Tuning a Nanobody Against a STAS Domain-Containing Protein

The target, a STAS domain-containing protein from Pseudonocardia, has this sequence: MTTLSLVGARHARGDDGVGHTAAVRLVRLRGEIDAFSAPFLRDDLRREVEARPALVAVDLSDLEFMGVAGLNVLIEVRQLADERGTALMLVGSPSPPVERLLGLIGWTVVDEPVRSSRGDHRRTP

The binder, a nanobody, starts from this sequence: QVQLVESGGGLVQAGGSLRLSCAASGFTVSTNNMYWYRQAPGKEREWVAAIYVVLNATEYADSVKGRFTISRDNAKNTVYLQMNSLKPEDTAVYYCYVFRSGDYWGQGTQVTVSA

Backbone model:
């Protein structure tokens, strides 16, 4: 079962879409994403990207399971985001199996709300 | 311009085989996740199989696993669903699907499996 929680980052009036809308949309995933639930994830994330924020941040911290269907939906939506001029980032502290799956394709999860001064700044295209 | 055209459906006896084709235009099947769905009379459309770009993985619904195989031919820009050991409950309209900035469905091809 996939659970999607939406958190607007700024501008209360515009958080339902456009104008001075939030530059960042935080989407928290919960539950399990398999081939049956992945289409719902696609639809929810597509809605967030089509609102054209500067960034959609997908928080994986509460995600219990994600299979290859979920991984591939995230890739599809990232491509959509690129076409819309919206950045899409994976954030939070994913479970080890989810992190391992993302590691197979080199997709980095940003787990810091405050940036480290180590100089290790990764930017994923 | 994105277009999907399914073919290869028909009437077949239980235990038989069919191969469905989905000819794509307006995009390249090798760089897009491709999906098969089906819809039986009086039922909701359900996912059947997927072939993914990432990891070059395939997945199948439990009801068809071991009997169906999804594949693609990049030279023909076509995706296939090889269906073996067909059962009457496989009777449905079969649809090809791709997500590219939106949902794209083919018109569907009817598969009828008689007992």
């Amino acid at each position: 079962m996939t659970t999607l929680s939406l958190v607007g980052a700024r501008h209360a009036r515009g958080d339902d879409g456009v104008g001075h809308t939030a530059a960042v949309r935080l989407v928290r995933l919960r539950g399990e994403i398999d081939a049956f639930s992945a289409p719902f994830l696609r639809d929810d994330l597509r809605r967030e990207v089509e609102a054209r924020p500067a960034l959609v941040a997908v928080d994986l911290s509460d995600l219990e399971f994600m299979g290859v269907a979920g991984l591939n939906v995230l890739i599809e939506v990232r491509q959509l985001a690129d076409e819309r001029g919206t950045a899409l980032m994976l954030v939070g502290s994913p479970s080890p199996p989810v992190e391992r799956l993302l590691g197979l394709i080199g997709w980095t999860v940003v787990d810091e709300p405050v940036r480290s001064s180590r100089g290790d700044h990764r930017r994923t295209p | 311009q994105v277009q999907l055209v399914e073919s290869g459906g028909g009437l077949v006896q239980a235990g038989g085989s069919l191969r469905l084709s989905c000819a794509a235009s307006g995009f390249t099947v090798s760089t897009n996740n491709m999906y098969w769905y089906r819809q039986a009379p009086g039922k909701e459309r359900e996912w059947v199989a997927a072939i993914y770009v990432v990891l070059n993985a395939t997945e199948y619904a439990d009801s068809v696993k071991g009997r169906f195989t999804i594949s693609r031919d990049n030279a023909k820009n076509t995706v296939y669903l090889q269906m073996n050991s067909l059962k009457p409950e496989d009777t449905a309209v079969y649809y090809c699907y791709v997500f590219r900035s939106g949902d794209y469905w083919g018109q569907g091809t009817q598969v009828t499996v008689s007992a």

The site is mostly helical. It offers a hydrophobic patch (target V68, A69, L71, I75, L104 and I105), a polar, largely charged region (target R42, D43, R46, N72, E76 and E83) and a loop bearing target A35 and F36. Residues are numbered sequentially along each chain, not by an antibody scheme. Every structure and outcome here comes from computational prediction rather than measurement. Each variant is compared with the working design, the best so far.

Are the swaps V54T and E59Y favourable or unfavourable for binding? Strongly unfavourable, the prediction says. In the binder's CDR2, V54 rests against target I75 and I105, and E59 against target V68. The variant has no reliable pose. Threonine's hydroxyl may suit that greasy patch poorly, but either swap could be responsible.

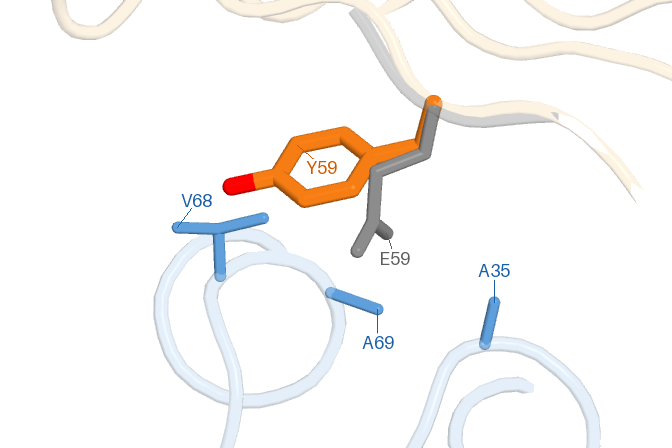
E59Y laid onto the earlier pose near target A35, V68 and A69, with the old side chain gray, the new orange and target residues blue. Each close-up shows one of several predicted models, with close polar atoms joined by dashes; a bond that most other predictions lack is treated as absent in the text.

Do F99L and S101D reduce affinity for the target? Yes, predicted affinity falls steeply. In CDR3, F99 lies against target R42, R46, E76 and L80, while S101 hydrogen-bonds to target E83. No dependable complex emerges, perhaps because leucine covers less surface and aspartate repels the glutamate.

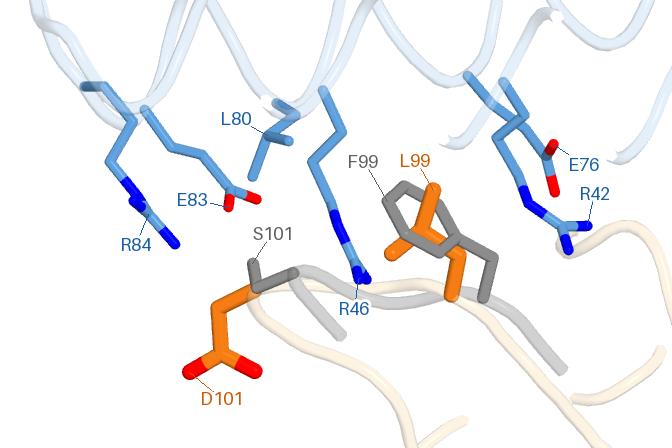
F99L and S101D with target R42, R46, E76, L80 and E83.

Do Y52F and L55F cost us anything? Yes, some predicted binding is lost. Binder F52 keeps the tyrosine's contacts with target V68, A69 and N72, and F55 reaches beyond target L104 to V68, L71 and I105, while binder E59 leaves target V68. Wider hydrophobic contact need not mean a better fit.

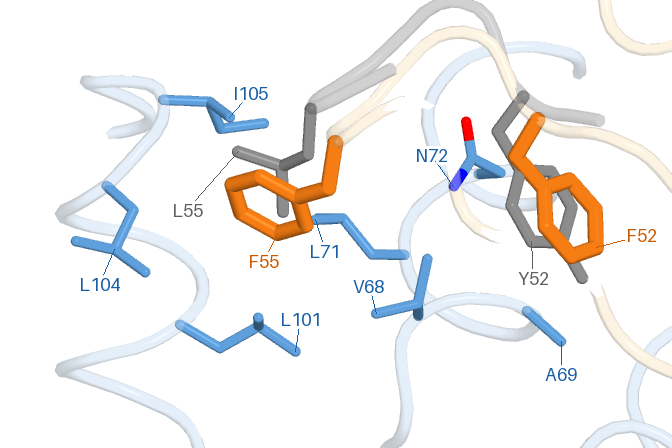
Y52F and L55F with target V68, A69, L71, N72, L104 and I105.

Is the binder worse after S101R and G102Q? Yes, it is expected to bind worse. Binder R101 replaces the hydrogen bond to target E83 with packing and a salt bridge, and binder position 102 still only grazes target R46. These contacts do not explain the loss.

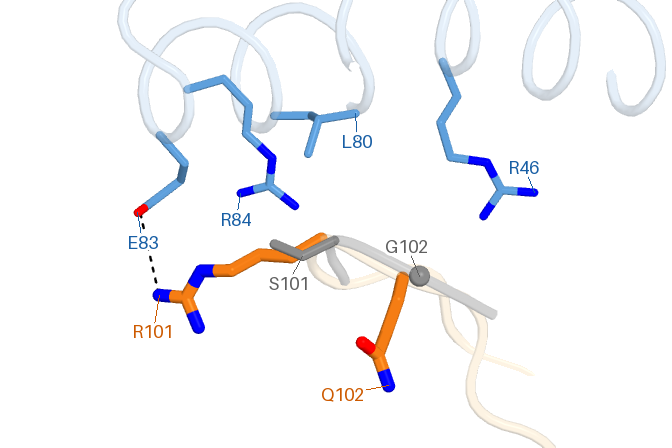
S101R and G102Q with target R46, L80, E83 and R84.

Is Y97Q with G102Q an upgrade? No, it is a large predicted downgrade. Binder Y97 hydrogen-bonds to target R42, whereas the shorter glutamine finds no lasting partner, a plausible cause. Binder Q102 again just brushes target R46, and binder E59 slips off target V68.

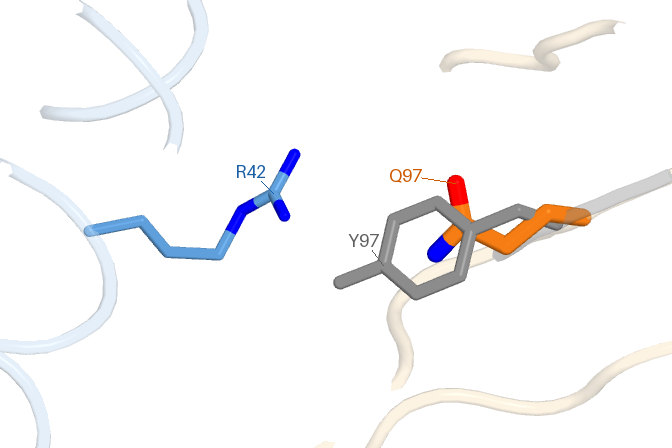
Y97Q with target R42.

Are Y35L and D103N deleterious to binding? Yes, severely so in the model, which cannot place the variant reliably. Beforehand, Y35 in CDR1 hydrogen-bonds to target R42 and E76, and binder D103 forms a salt bridge with target R46. Neutral asparagine gives up that bridge, which may outweigh any relief from the like charge of nearby target D43.

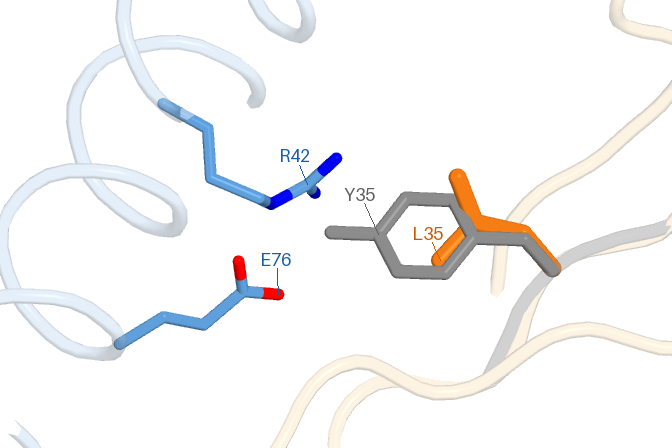
Y35L laid onto the earlier pose near target R42 and E76.

Are Y52N and Y97F favourable or unfavourable? They are predicted to be very unfavourable, and the pose becomes uncertain. One swap removes the ring lying on target V68, A69 and N72, and the other removes the hydroxyl suited to bonding with target R42. Either loss could matter.

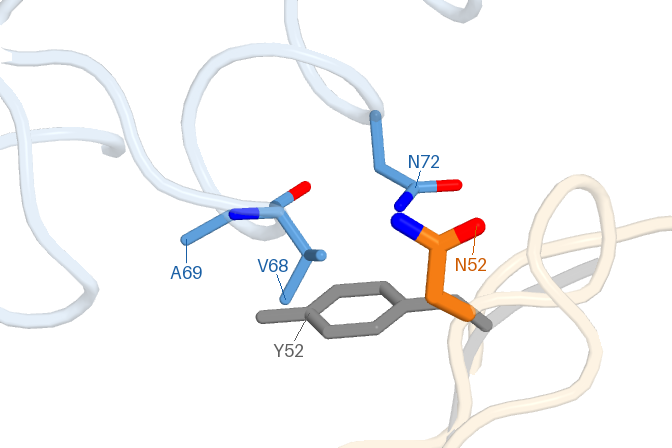
Y52N laid onto the earlier pose near target V68, A69 and N72.

Do T31D and N33D reduce affinity? Yes, computed affinity drops sharply. Binder T31 has no regular partner, but binder N33 touches target N72 and hydrogen-bonds to target E76. The variant finds no convincing placement, possibly because an aspartate at 33 would face that glutamate.

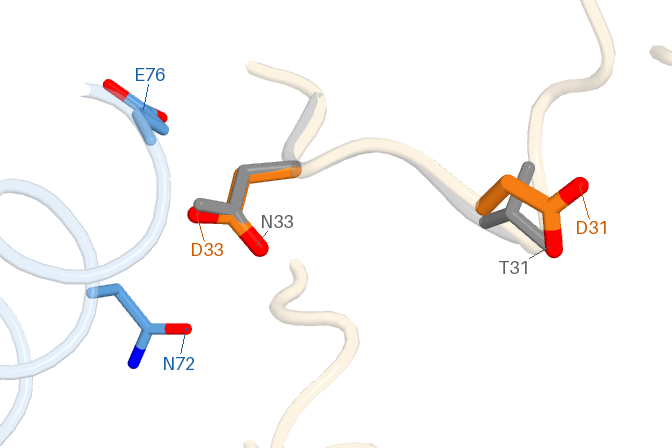
N33D and T31D laid onto the earlier pose near target N72 and E76.

Do N33S and A57V cost us any binding? No, predicted binding improves, and both swaps enter the working design. Binder S33 hydrogen-bonds to target N72 instead of E76, and binder Y35 gains a bond to the same asparagine. Binder V57 skims target V68, where alanine made no lasting contact, while binder E59 loses its packing there. The rearranged hydrogen bonds may help, though neither swap is tested alone.

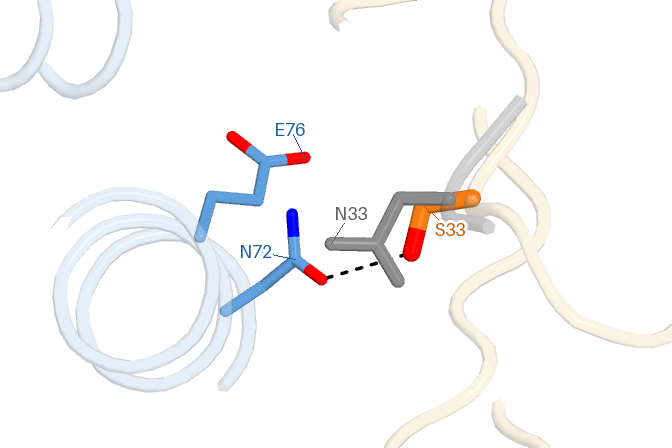
N33S with target N72 and E76.

Is the binder worse after S33G and Y52S? Yes, it is modelled to bind far worse, with no settled pose. Glycine lacks the hydroxyl for bonding to target N72, and serine probably cannot cover target V68 and A69 as tyrosine does.

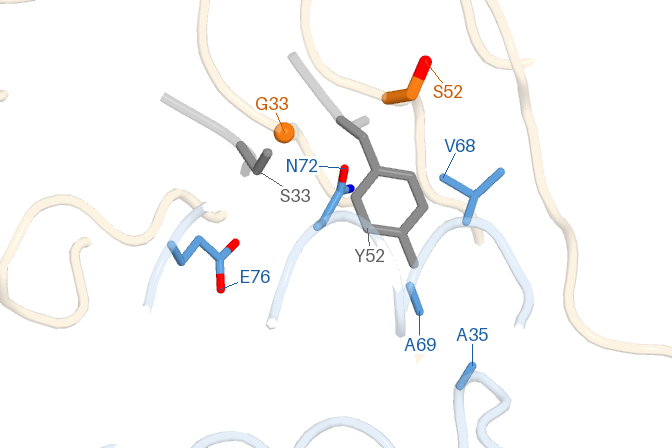
Y52S and S33G with target V68, A69, N72 and E76.

Is Y52W with F99W an upgrade? No, the prediction is a steep downgrade. Binder W52 keeps the same partners, while W99 retains target R42 and E76 but trades target R46 for L80. Binder Y35 loses its bond to target E76, and binder D103 is no longer close to target D43. The larger rings may disturb the surrounding fit.

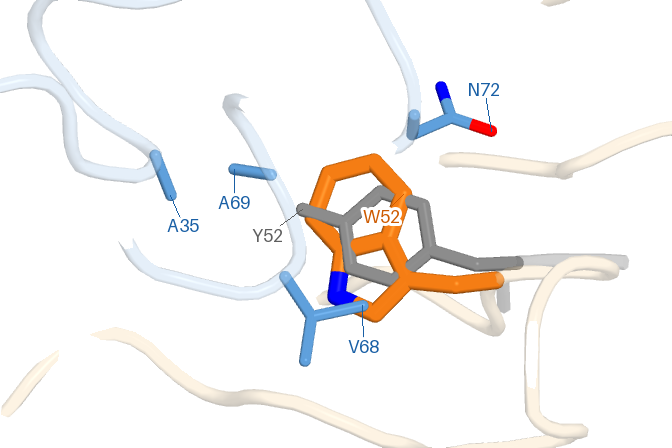
Y52W with target A35, V68, A69 and N72.

Are E59M and F99E deleterious? Yes, they are expected to be highly deleterious, and no trustworthy pose remains. Binder E59 only brushes target A35 and A69, but binder F99 presses against target R42, R46 and E76. Despite those arginines, glutamate may be a poor substitute, lacking the ring and sharing the charge of target E76.

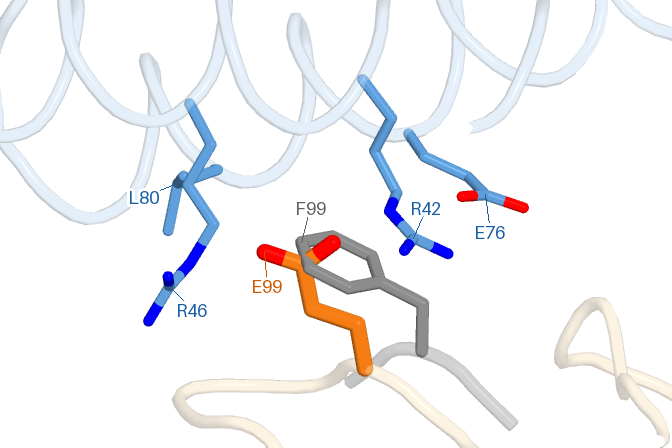
F99E with target R42, R46, E76 and L80.

Are S33D and S101L favourable or unfavourable? Very unfavourable, by prediction. The binder's serines hydrogen-bond to target N72 and E83, respectively, and the variant has no clear pose. Aspartate may again repel target E76, and leucine's side chain cannot hydrogen-bond.

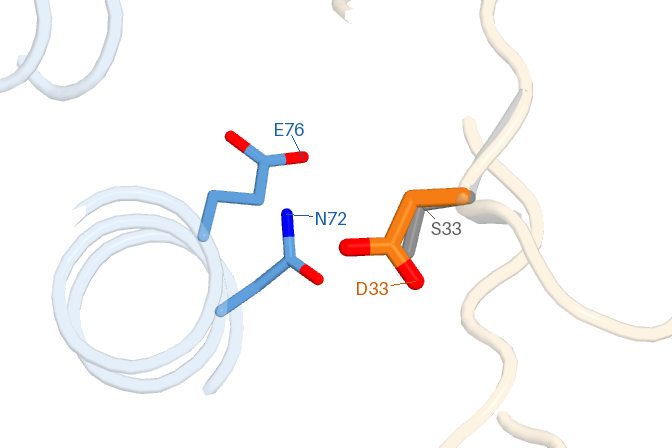
S33D laid onto the earlier pose near target N72 and E76.

Do Y52T and E59F reduce affinity? Yes, modelled affinity decreases greatly, and the placement is unreliable. Threonine removes the ring from target V68, A69 and N72, and a new ring at binder position 59, on the fringe of the interface, apparently does not compensate.

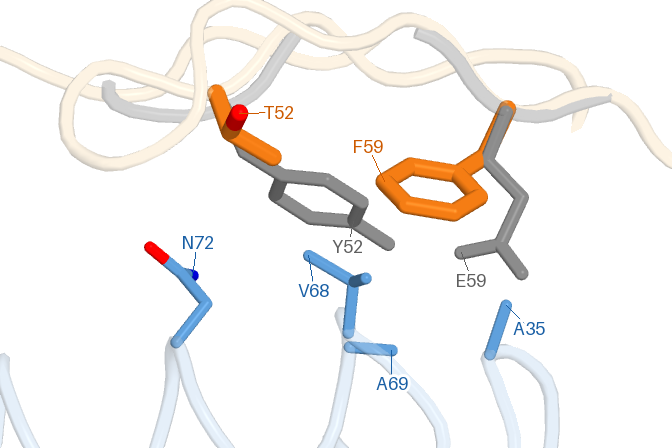
Y52T and E59F laid onto the earlier pose near target A35, V68, A69 and N72.

Do Y35N and G102N cost us anything? No, the variant gains predicted binding and becomes the working design. Binder N35 gives up the tyrosine's hydrogen bonds to target R42, N72 and E76 and has no stable partner. Binder N102 grazes target R46 as glycine did, while binder V57 now sits against target V68. The binder may settle more snugly, but the contacts explain the gain only partly.

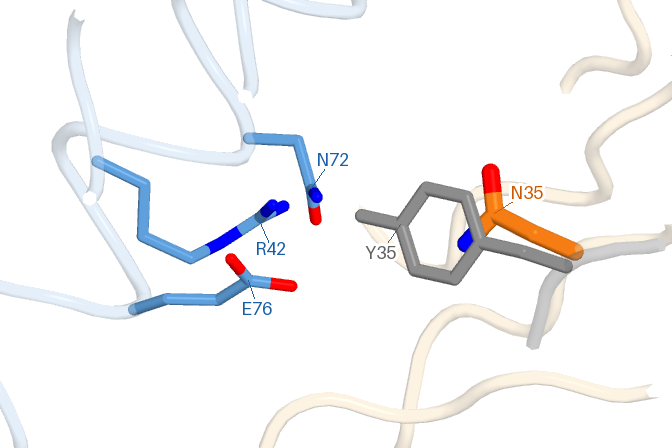
Y35N with target R42, N72 and E76.

Is the binder worse after V54I and Y97G? Yes, it is predicted to bind much worse, with no credible pose. Binder V54 nestles among target L71, N72, I75 and I105, where isoleucine might be crowded. Glycine also removes the side chain that both leans on and hydrogen-bonds to target R42.

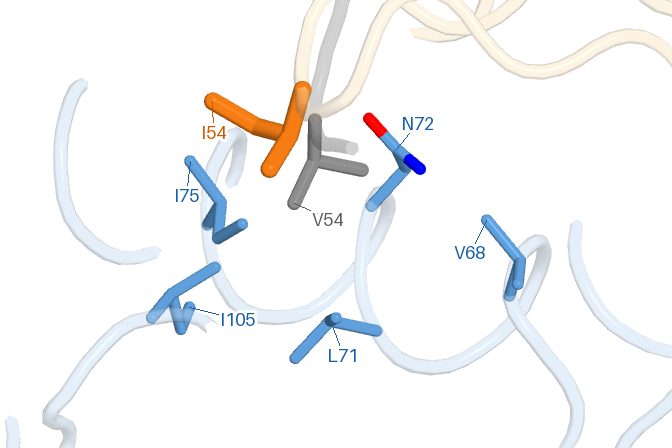
V54I with target V68, L71, N72, I75 and I105.

Is V57Y with D103E an upgrade? No, it is a major computed downgrade that leaves the pose in doubt. Tyrosine may be too bulky against target V68. Glutamate keeps the negative charge, but its extra length could strain the salt bridge with target R46 or bring it nearer target D43.

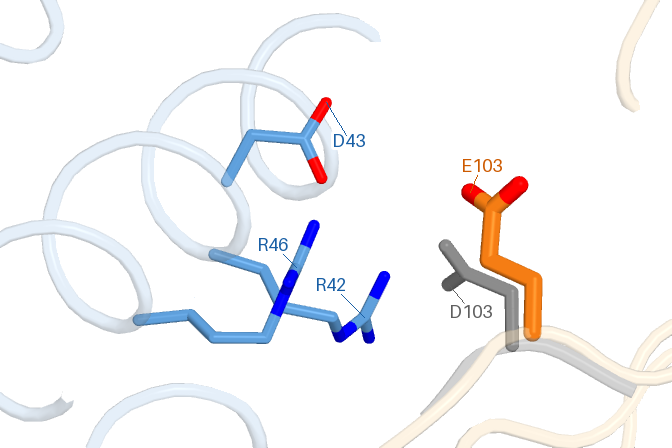
D103E with target R42, D43 and R46.

The best design overall carries N33S, Y35N, A57V and G102N. It is predicted to bind far better than the starting nanobody, through a confidently modelled interface.

Its sequence is: QVQLVESGGGLVQAGGSLRLSCAASGFTVSTNSMNWYRQAPGKEREWVAAIYVVLNVTEYADSVKGRFTISRDNAKNTVYLQMNSLKPEDTAVYYCYVFRSNDYWGQGTQVTVSA

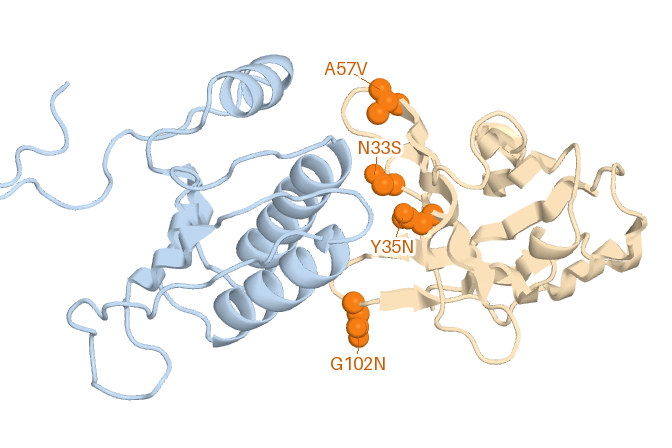
The whole final complex, with the target pale blue, the binder pale orange and the side chains changed from the start as orange spheres.

So what does this target want from a binder? At the hydrophobic patch, the predictions favour a CDR2 with tyrosine at 52 over target V68, A69 and N72, supported by the aliphatic V54, L55 and V57. The binder's framework W47 covers target A35 and F36. In the polar region, they favour small hydroxyl side chains at binder 33 and 101 for target N72 and E83, tyrosine at 97 for target R42, phenylalanine at 99 across target R42, R46 and E76, and aspartate at 103 for target R46. Asparagines at binder 35 and 102 are favoured as a pair, despite making little direct contact.

The predictions disfavour variants that put acids near target E76 or E83, replace binder Y52, Y97 or F99, or bring bulky rings to binder 55 or 57. Because the swaps all come in pairs, each preference at a single position remains an inference.